# A minibinder against a RusA family endodeoxyribonuclease

## The starting design

The target is a RusA family crossover junction endodeoxyribonuclease from Clostridium botulinum, possibly a single domain of it.

Target sequence: MKLEINGQELTHWETGKLIKRLPGMNDIVKESKKGRGCYQPYSKMKQYYQTIIYSKAVKLPGFNKVNITIDWYEPNAKRDIDNITAGSKFILDALVKASIIQDDSQKFVKALYHNIHIDKKNPRIEVTLKE

Starting minibinder, 94 residues: QRADLDEAVDRLFEVIDSVFEGDGIKPRALKRLKKRVKRALKRYEKNKDEDHRDSDLVAAIFRAWLAFTRDRGLDDEETEDFQAAIIELLEQNA

In silico complex, binder last:
Amino acid sequence: MKLEINGQELTHWETGKLIKRLPGMNDIVKESKKGRGCYQPYSKMKQYYQTIIYSKAVKLPGFNKVNITIDWYEPNAKRDIDNITAGSKFILDALVKASIIQDDSQKFVKALYHNIHIDKKNPRIEVTLKE
Amino acid sequence: QRADLDEAVDRLFEVIDSVFEGDGIKPRALKRLKKRVKRALKRYEKNKDEDHRDSDLVAAIFRAWLAFTRDRGLDDEETEDFQAAIIELLEQNA
Repeated sequence: MKLEINGQELTHWETGKLIKRLPGMNDIVKESKKGRGCYQPYSKMKQYYQTIIYSKAVKLPGFNKVNITIDWYEPNAKRDIDNITAGSKFILDALVKASIIQDDSQKFVKALYHNIHIDKKNPRIEVTLKE
Repeated sequence: QRADLDEAVDRLFEVIDSVFEGDGIKPRALKRLKKRVKRALKRYEKNKDEDHRDSDLVAAIFRAWLAFTRDRGLDDEETEDFQAAIIELLEQNA
């Protein structure tokens, strides 16, 4: 089973500008430092990308135990692998919210694989679930 | 069907109204949120890009919600209700 998130579907949570990718570790850290009172930008960023992915994930069947492979087709080579793959947080949370997996503990997710590619013309994220 | 879509749209606006009915929110602020949502729905109806039109709608509506709720102390349950209403709208239009 495969879920595709195309780069054309990925805009900035606040401004709406096309960013073609999920936020990475550097973005998460920056937004986490900005929170004041009721204004919590990281929480808003998380809700935004989870909602977009959730809206696509509801079309998938549920699984009991899975191996998950995420193929990241980045628009360029600027981000390091640990920065990119931090974005898996939004994907896993959306899969749980859509009841595709019961939760993201090691009881239900046996392995999480990451592959990094560069595709300037068609940046995207492909999520493959296999029992 | 179309009747199911109209019902889902009504439910989305009911969620918006219920979140703010008792909070003393100024009517102008609520009208602006509803206007942004209506504008996003108009774009969705005209959008012929079947591959991305659904996610474009979700992004526009939810971004409007996040902007409106930015400095308000809404809880996670209210946001989850709004998320569910957006998903229902898409499922009824499928």

All structures and outcomes here come from computer prediction, and none has been confirmed by experiment.

The binder lays helices 3 and 4 against a target helix running from about Ser43 to Lys59. Binder Val58, Ala59, Phe62 and Leu66 cover the stretch around target Tyr48 and Thr51, with binder Gln83 and Ile87 alongside. At the edges, binder His52 and Ser55 meet target Glu9, while binder Arg63 and Arg70 reach the target loop bearing Trp13 and Glu14.

Each round mutates the reference, meaning the best design so far, which is initially the starting one. Mutations are always in the binder.

## Helix 3 and the target's Trp13 loop

In round 1, Arg63 to Leu with Thr69 to Trp yields a binder predicted to grip the target far less firmly than the reference. Arg63 lies along the target loop and hydrogen-bonds to target Tyr48, whereas leucine, shorter and nonpolar, touches only Glu14. Trp69 keeps a link to target Lys44 through a backbone hydrogen bond, but binder Arg70 loses its salt bridge to target Glu14. Either mutation could be responsible.

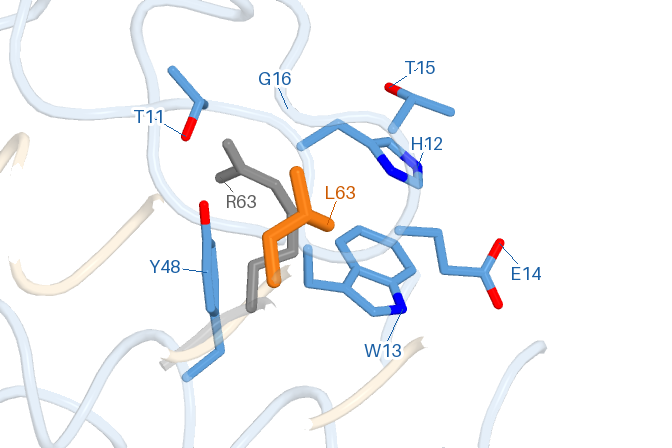
Arg63 to Leu near target Trp13, Glu14 and Tyr48, with the old side chain gray, the new one orange and target residues blue. Here and below, any dashes link polar atoms that lie close in one sampled model; the text counts only contacts that most of the models share.

Round 2 combines Phe62 to Ser, Arg63 to Ser, Asp71 to Trp and Gln83 to Tyr, and is predicted to reduce affinity sharply. The Phe62 ring spans target Gln47, Tyr48 and Thr51, while serine reaches only Tyr48. Ser63 nearly leaves the target loop, and Trp71 finds no lasting partner. Tyr83 packs against the target helix but gives up hydrogen bonds to Thr51 and Lys97. The binder shifts, plausibly because helix 3 has lost so much bulk.

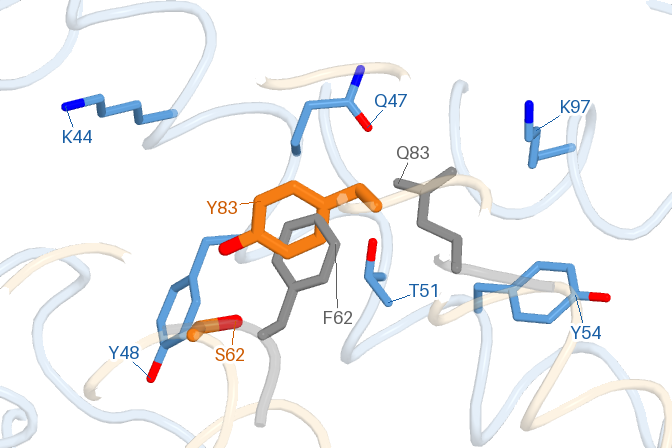
Gln83 to Tyr and Phe62 to Ser beside target Gln47, Tyr48, Thr51 and Lys97.

## The face around target Thr51

If His52 to Tyr, Glu80 to Leu, Gln83 to Asp and Leu90 to His are introduced in round 3, binding is expected to weaken greatly. No reliable placement emerges, so the new contacts are unknown. Aspartate may be too short to replace the hydrogen bonds of Gln83 to target Thr51 and Lys97, but the other mutations cloud that inference.

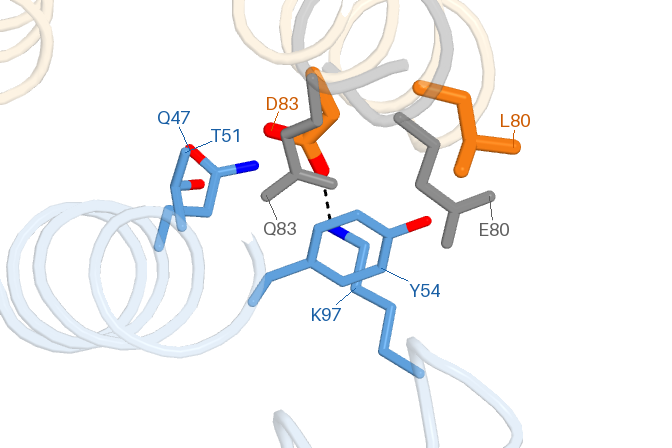
Gln83 to Asp and Glu80 to Leu near target Gln47, Thr51 and Lys97.

Round 4, Val58 to Asn with Phe62 to Val, gives a much looser predicted grip, again without a trustworthy arrangement. In the reference, these helix 3 residues together cover target Gln47, Tyr48, Thr51 and Ile52. Making one polar and shrinking the other probably undermines this largely nonpolar patch.

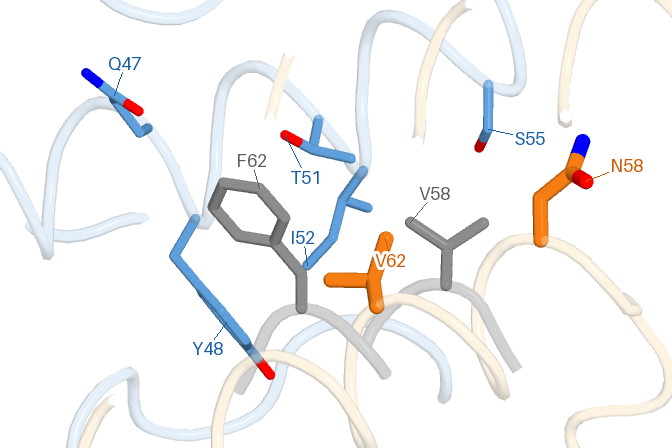
Phe62 to Val and Val58 to Asn opposite target Tyr48, Thr51 and Ile52.

## The two ends of helix 3

The round 5 variant, with His52 to Asn, Ser55 to Tyr, Thr69 to Tyr and Arg70 to Met, is a strongly affinity-reducing change in the prediction. Its position on the target is unresolved. The mutations disturb polar contacts at both ends of the helix, including Ser55 with target Glu9 and Thr69 with target Lys44, and the large tyrosines may be hard to accommodate.

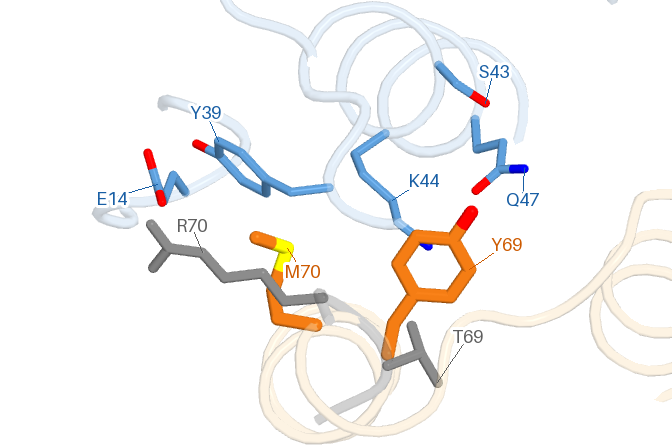
Arg70 to Met and Thr69 to Tyr, laid onto the earlier design's pose, near target Glu14, Tyr39 and Lys44.

With Ala59 to Gly, Arg63 to Leu and Arg70 to Lys in round 6, binding is expected to weaken markedly. Glycine removes the methyl group resting on target Tyr48 and tends to destabilize helices. Leu63 follows the target loop but cannot hydrogen-bond to Tyr48, and Lys70 loses the salt bridge to Glu14. Binder Gln83 also lets go of target Lys97.

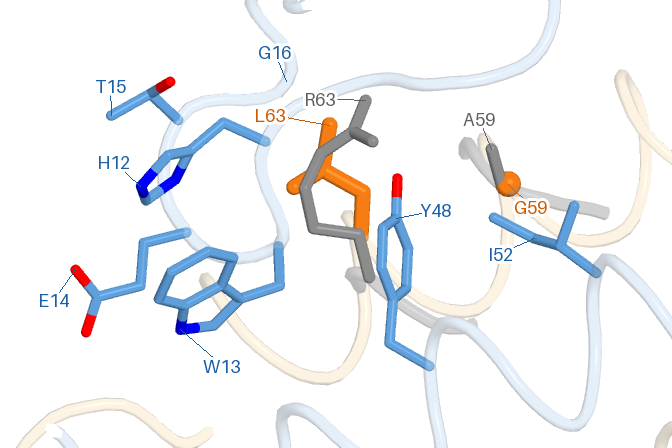
Arg63 to Leu and Ala59 to Gly beside target Trp13, Glu14, Tyr48 and Ile52.

In round 7, His52 to Glu, Arg70 to Lys, Glu91 to Lys and Asn93 to Val yield a binder predicted to grip about as firmly as the reference, which stays in place. Glu52 still touches target Gln8 and Glu9, while Lys91 and Val93 make no stable contact. Lys70 again forgoes the salt bridge, suggesting that this pairing is dispensable and that round 6 suffered from its other mutations.

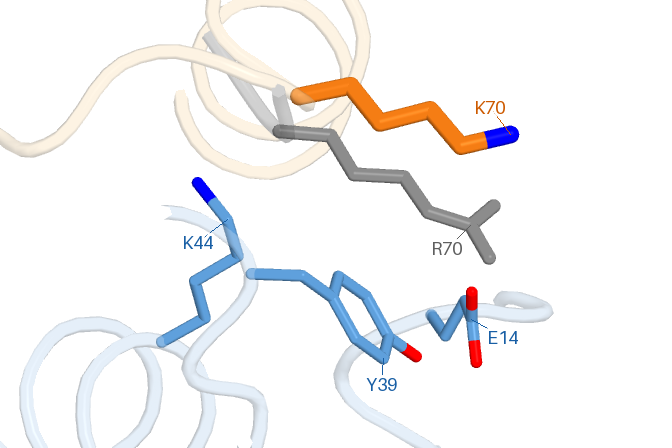
Arg70 to Lys near target Glu14, Tyr39 and Lys44.

## Packing along helices 3 and 4

Round 8 brings Ser55 to Thr, Arg70 to Lys, Asp76 to Glu and Ile87 to Met, a combination predicted to enhance affinity. Threonine keeps the hydrogen bond to target Glu9 and, with its extra methyl group, also reaches Ile52. Flexible Met87 stays on target Tyr54 while trading Ser55 and Val58 for Thr51 and Lys97. Lys70 and Glu76 have no steady partners, so the new packing is the likelier explanation, though no mutation is isolated. All four carry forward in the new reference.

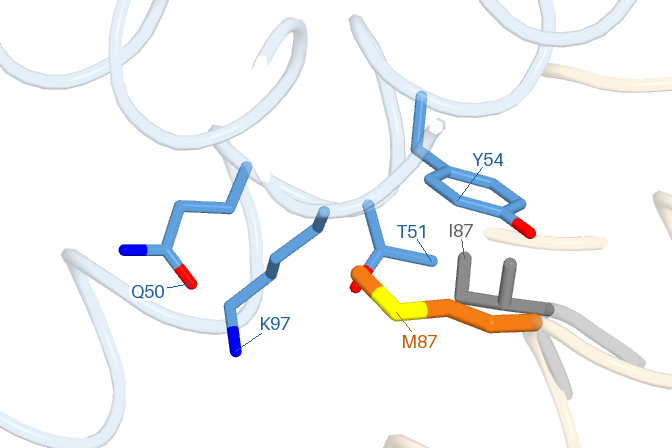
Ile87 to Met among target Gln50, Thr51, Tyr54 and Lys97, with the old binder laid onto the new pose.

If round 9's Val58 to Tyr, Arg63 to Ser and Leu66 to His are introduced, predicted binding falls steeply, and the binder has no dependable placement. Val58 now nestles against target Tyr48, Thr51 and Ile52, where tyrosine may not fit. Histidine also puts a polar ring where Leu66 meets target Trp13 and Lys44, and serine shortens the reach toward target Gly16.

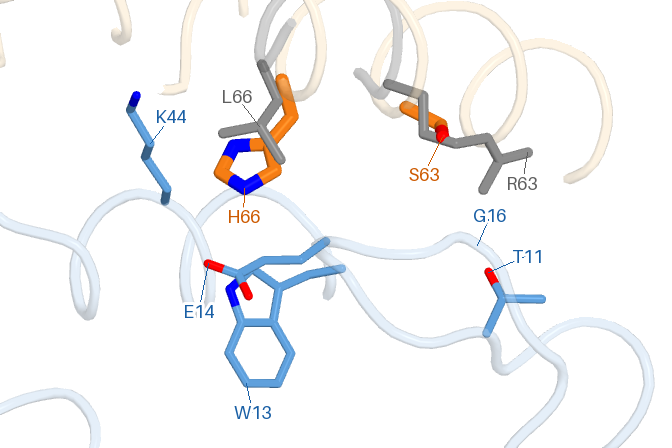
Leu66 to His and Arg63 to Ser near target Trp13, Glu14, Gly16 and Lys44.

Round 10, with Asp51 to Asn, His52 to Phe, Thr69 to Leu and Glu91 to Arg, leaves the predicted grip about as firm, and the reference is unchanged. Positions 51, 52 and 69 lose their contacts with target Lys56, Glu9 and Lys44, respectively, while Arg91 still rests on target Val58. These rim contacts seem to matter little, although new ones from binder Arg53 and Met87 may compensate.

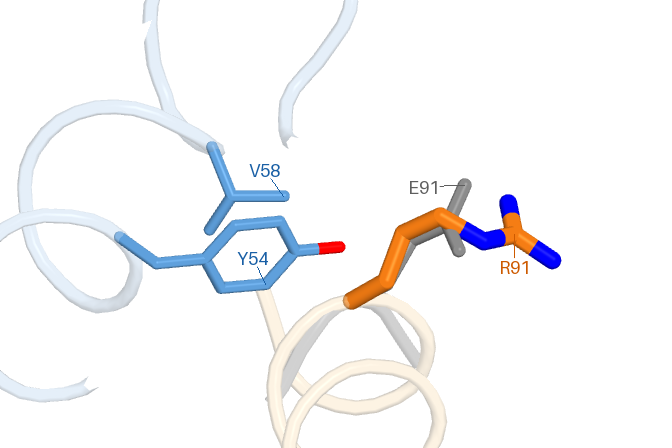
Glu91 to Arg beside target Tyr54 and Val58.

In round 11, Val58 to Met with Leu66 to Phe is predicted to be strongly affinity-reducing. Methionine keeps target Thr51 but leaves Tyr48 and Ile52 for Ser55. Phe66 gains target Tyr48, yet the salt bridge between binder Asp54 and target Lys59 disappears. Both side chains remain hydrophobic, so the likely problem is shape.

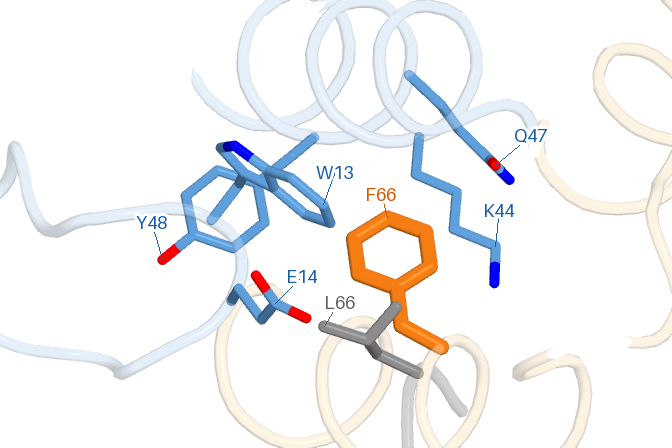
Leu66 to Phe among target Trp13, Lys44 and Tyr48.

If Asp51 to Ser, Val58 to Ile, Leu66 to Val and Ile86 to Phe are introduced in round 12, binding is expected to weaken substantially. Ile58 preserves valine's contacts, but the shorter Val66 retains only target Trp13, and Ser51 drops the link to Lys56. Phe86 presses on target Thr51 while binder Leu90 loses target Tyr54 and Ser55, hinting that extra bulk displaces helix 4.

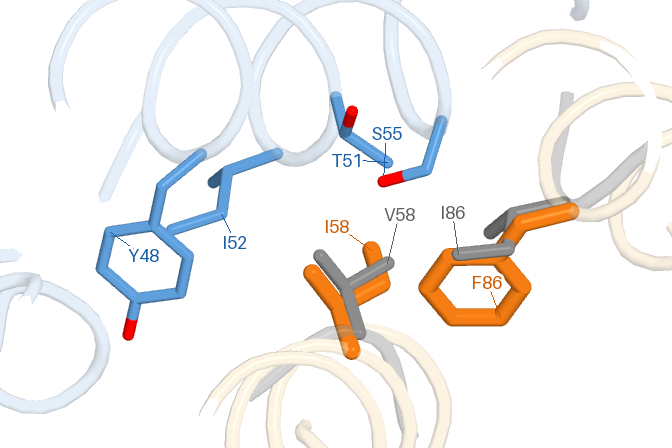
Val58 to Ile and Ile86 to Phe around target Tyr48, Thr51 and Ile52.

## Helix 4 and the surroundings of target Gln47

Round 13's Thr79 to Ser and Ile86 to Val yield a binder predicted to grip more firmly, and it becomes the reference. Each removes one carbon from helix 4. Ser79 eases away from target Gln47, and Val86 only grazes Thr51, as isoleucine did. The contacts do not explain the gain.

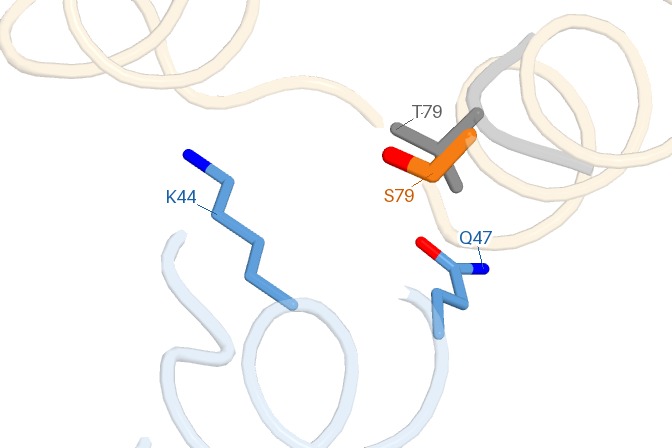
Thr79 to Ser near target Lys44 and Gln47.

Round 14, with Leu66 to Ile, Leu74 to Ile and Glu91 to Lys, enhances predicted affinity and supplies the next reference. Leu66 by now touches only target Glu14, whereas isoleucine, equal in size but differently branched, meets Trp13 and Lys44. That fit may help, though its share is untested. Ile74 still just brushes target Cys38, and Lys91 stays on target Val58.

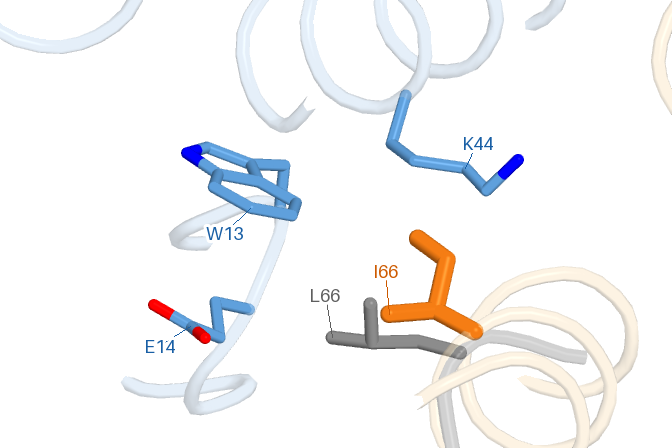
Leu66 to Ile beside target Trp13, Glu14 and Lys44.

If Asp51 to Gly, Thr55 to Arg, Glu80 to Asp and Gln83 to Glu are introduced in round 15, binding is expected to weaken severely. Arg55 abandons target Glu9 and Ile52, Gly51 loses Lys56, and Asp80 remains marginal. Glu83 gains a salt bridge to target Lys97 but sheds hydrogen bonds to Gln50, Thr51 and the Gln47 backbone. Glutamine can both donate and accept hydrogen bonds, which may suit this site better than a charge.

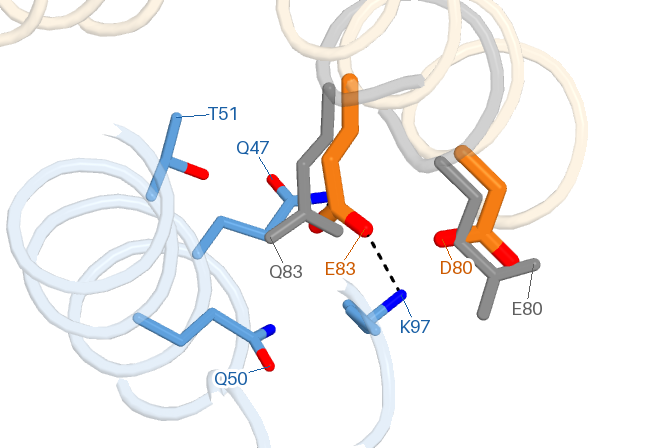
Gln83 to Glu and Glu80 to Asp near target Gln47, Gln50, Thr51 and Lys97.

In round 16, Glu50 to Ala, Phe68 to Ala and Thr69 to Ala leave the predicted grip about the same, and the reference stands. The first two positions have little or no target contact to lose, and position 69 exchanges target Lys44 for Tyr39. These side chains appear to contribute little to the interface.

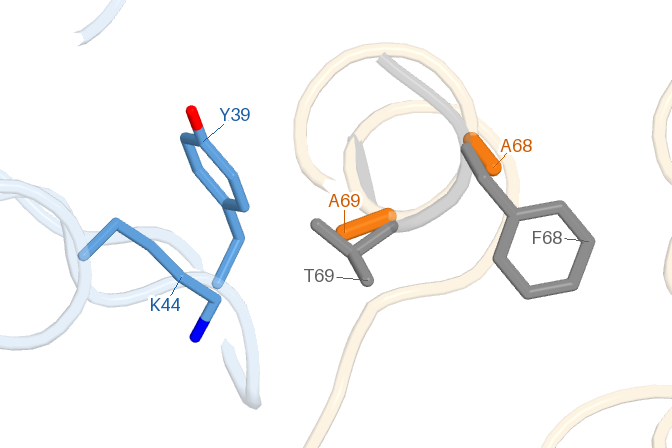
Thr69 to Ala and Phe68 to Ala near target Tyr39 and Lys44.

Round 17 combines Phe62 to Ser, Arg63 to Lys and Glu80 to Tyr, and is predicted to reduce affinity heavily. Ser62 again loses target Gln47 and Thr51, which Tyr80's new contact with Gln47 does not offset. Lys63 has no stable contact, but Arg63 was already only skimming the target loop, so the missing ring is the likeliest cause.

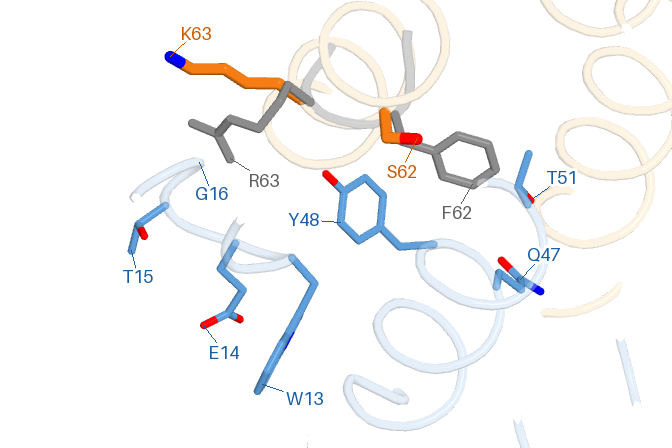
Phe62 to Ser and Arg63 to Lys near target Trp13, Gln47, Tyr48 and Thr51.

## The resulting complex

The best design is the round 14 reference, which accumulates the mutations of rounds 8, 13 and 14. Its interface is confidently modelled, and it is predicted to bind far better than the starting design.

Final sequence: QRADLDEAVDRLFEVIDSVFEGDGIKPRALKRLKKRVKRALKRYEKNKDEDHRDTDLVAAIFRAWIAFTKDRGIDEEESEDFQAAVMELLKQNA

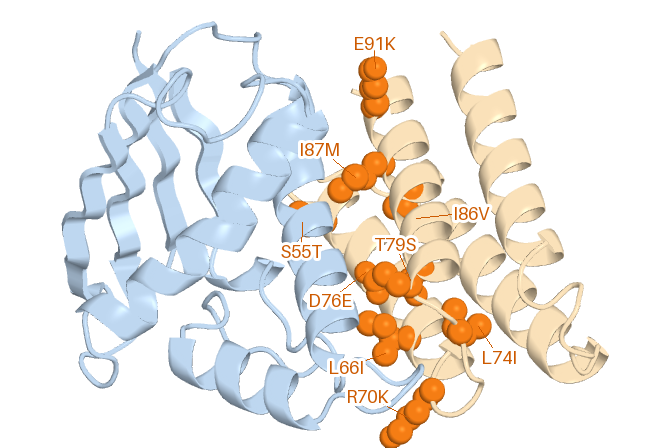
The whole final complex, with the target pale blue, the binder pale orange and side chains that differ from the start as orange spheres.

## What this target wants from a binder

The predictions favor closely fitted nonpolar packing around target Tyr48, Thr51 and Ile52, supplied by compact Val58, small Ala59 and aromatic Phe62 in the binder. On either side, they favor binder Thr55 for its hydroxyl toward target Glu9 and packing on Ile52, and an isoleucine or leucine at 66 against target Trp13 and Lys44. On helix 4, they favor Gln83 hydrogen-bonding to the target helix, Met87 and Leu90 packing around target Tyr54, and modest side chains at 79 and 86.

Since mutations came in groups, the cautions are inferences. Avoid shrinking binder Phe62, enlarging position 58 or making it polar, placing bulky residues at 55 or 86, or replacing Gln83. Arg63 is also safest kept, since every variant lacking it fares worse, even though its own contacts fade. Binder rim positions 50 to 52, 68 to 70 and 91 appear more forgiving, and the predictions favor preserving the central fit over pursuing salt bridges at the edge.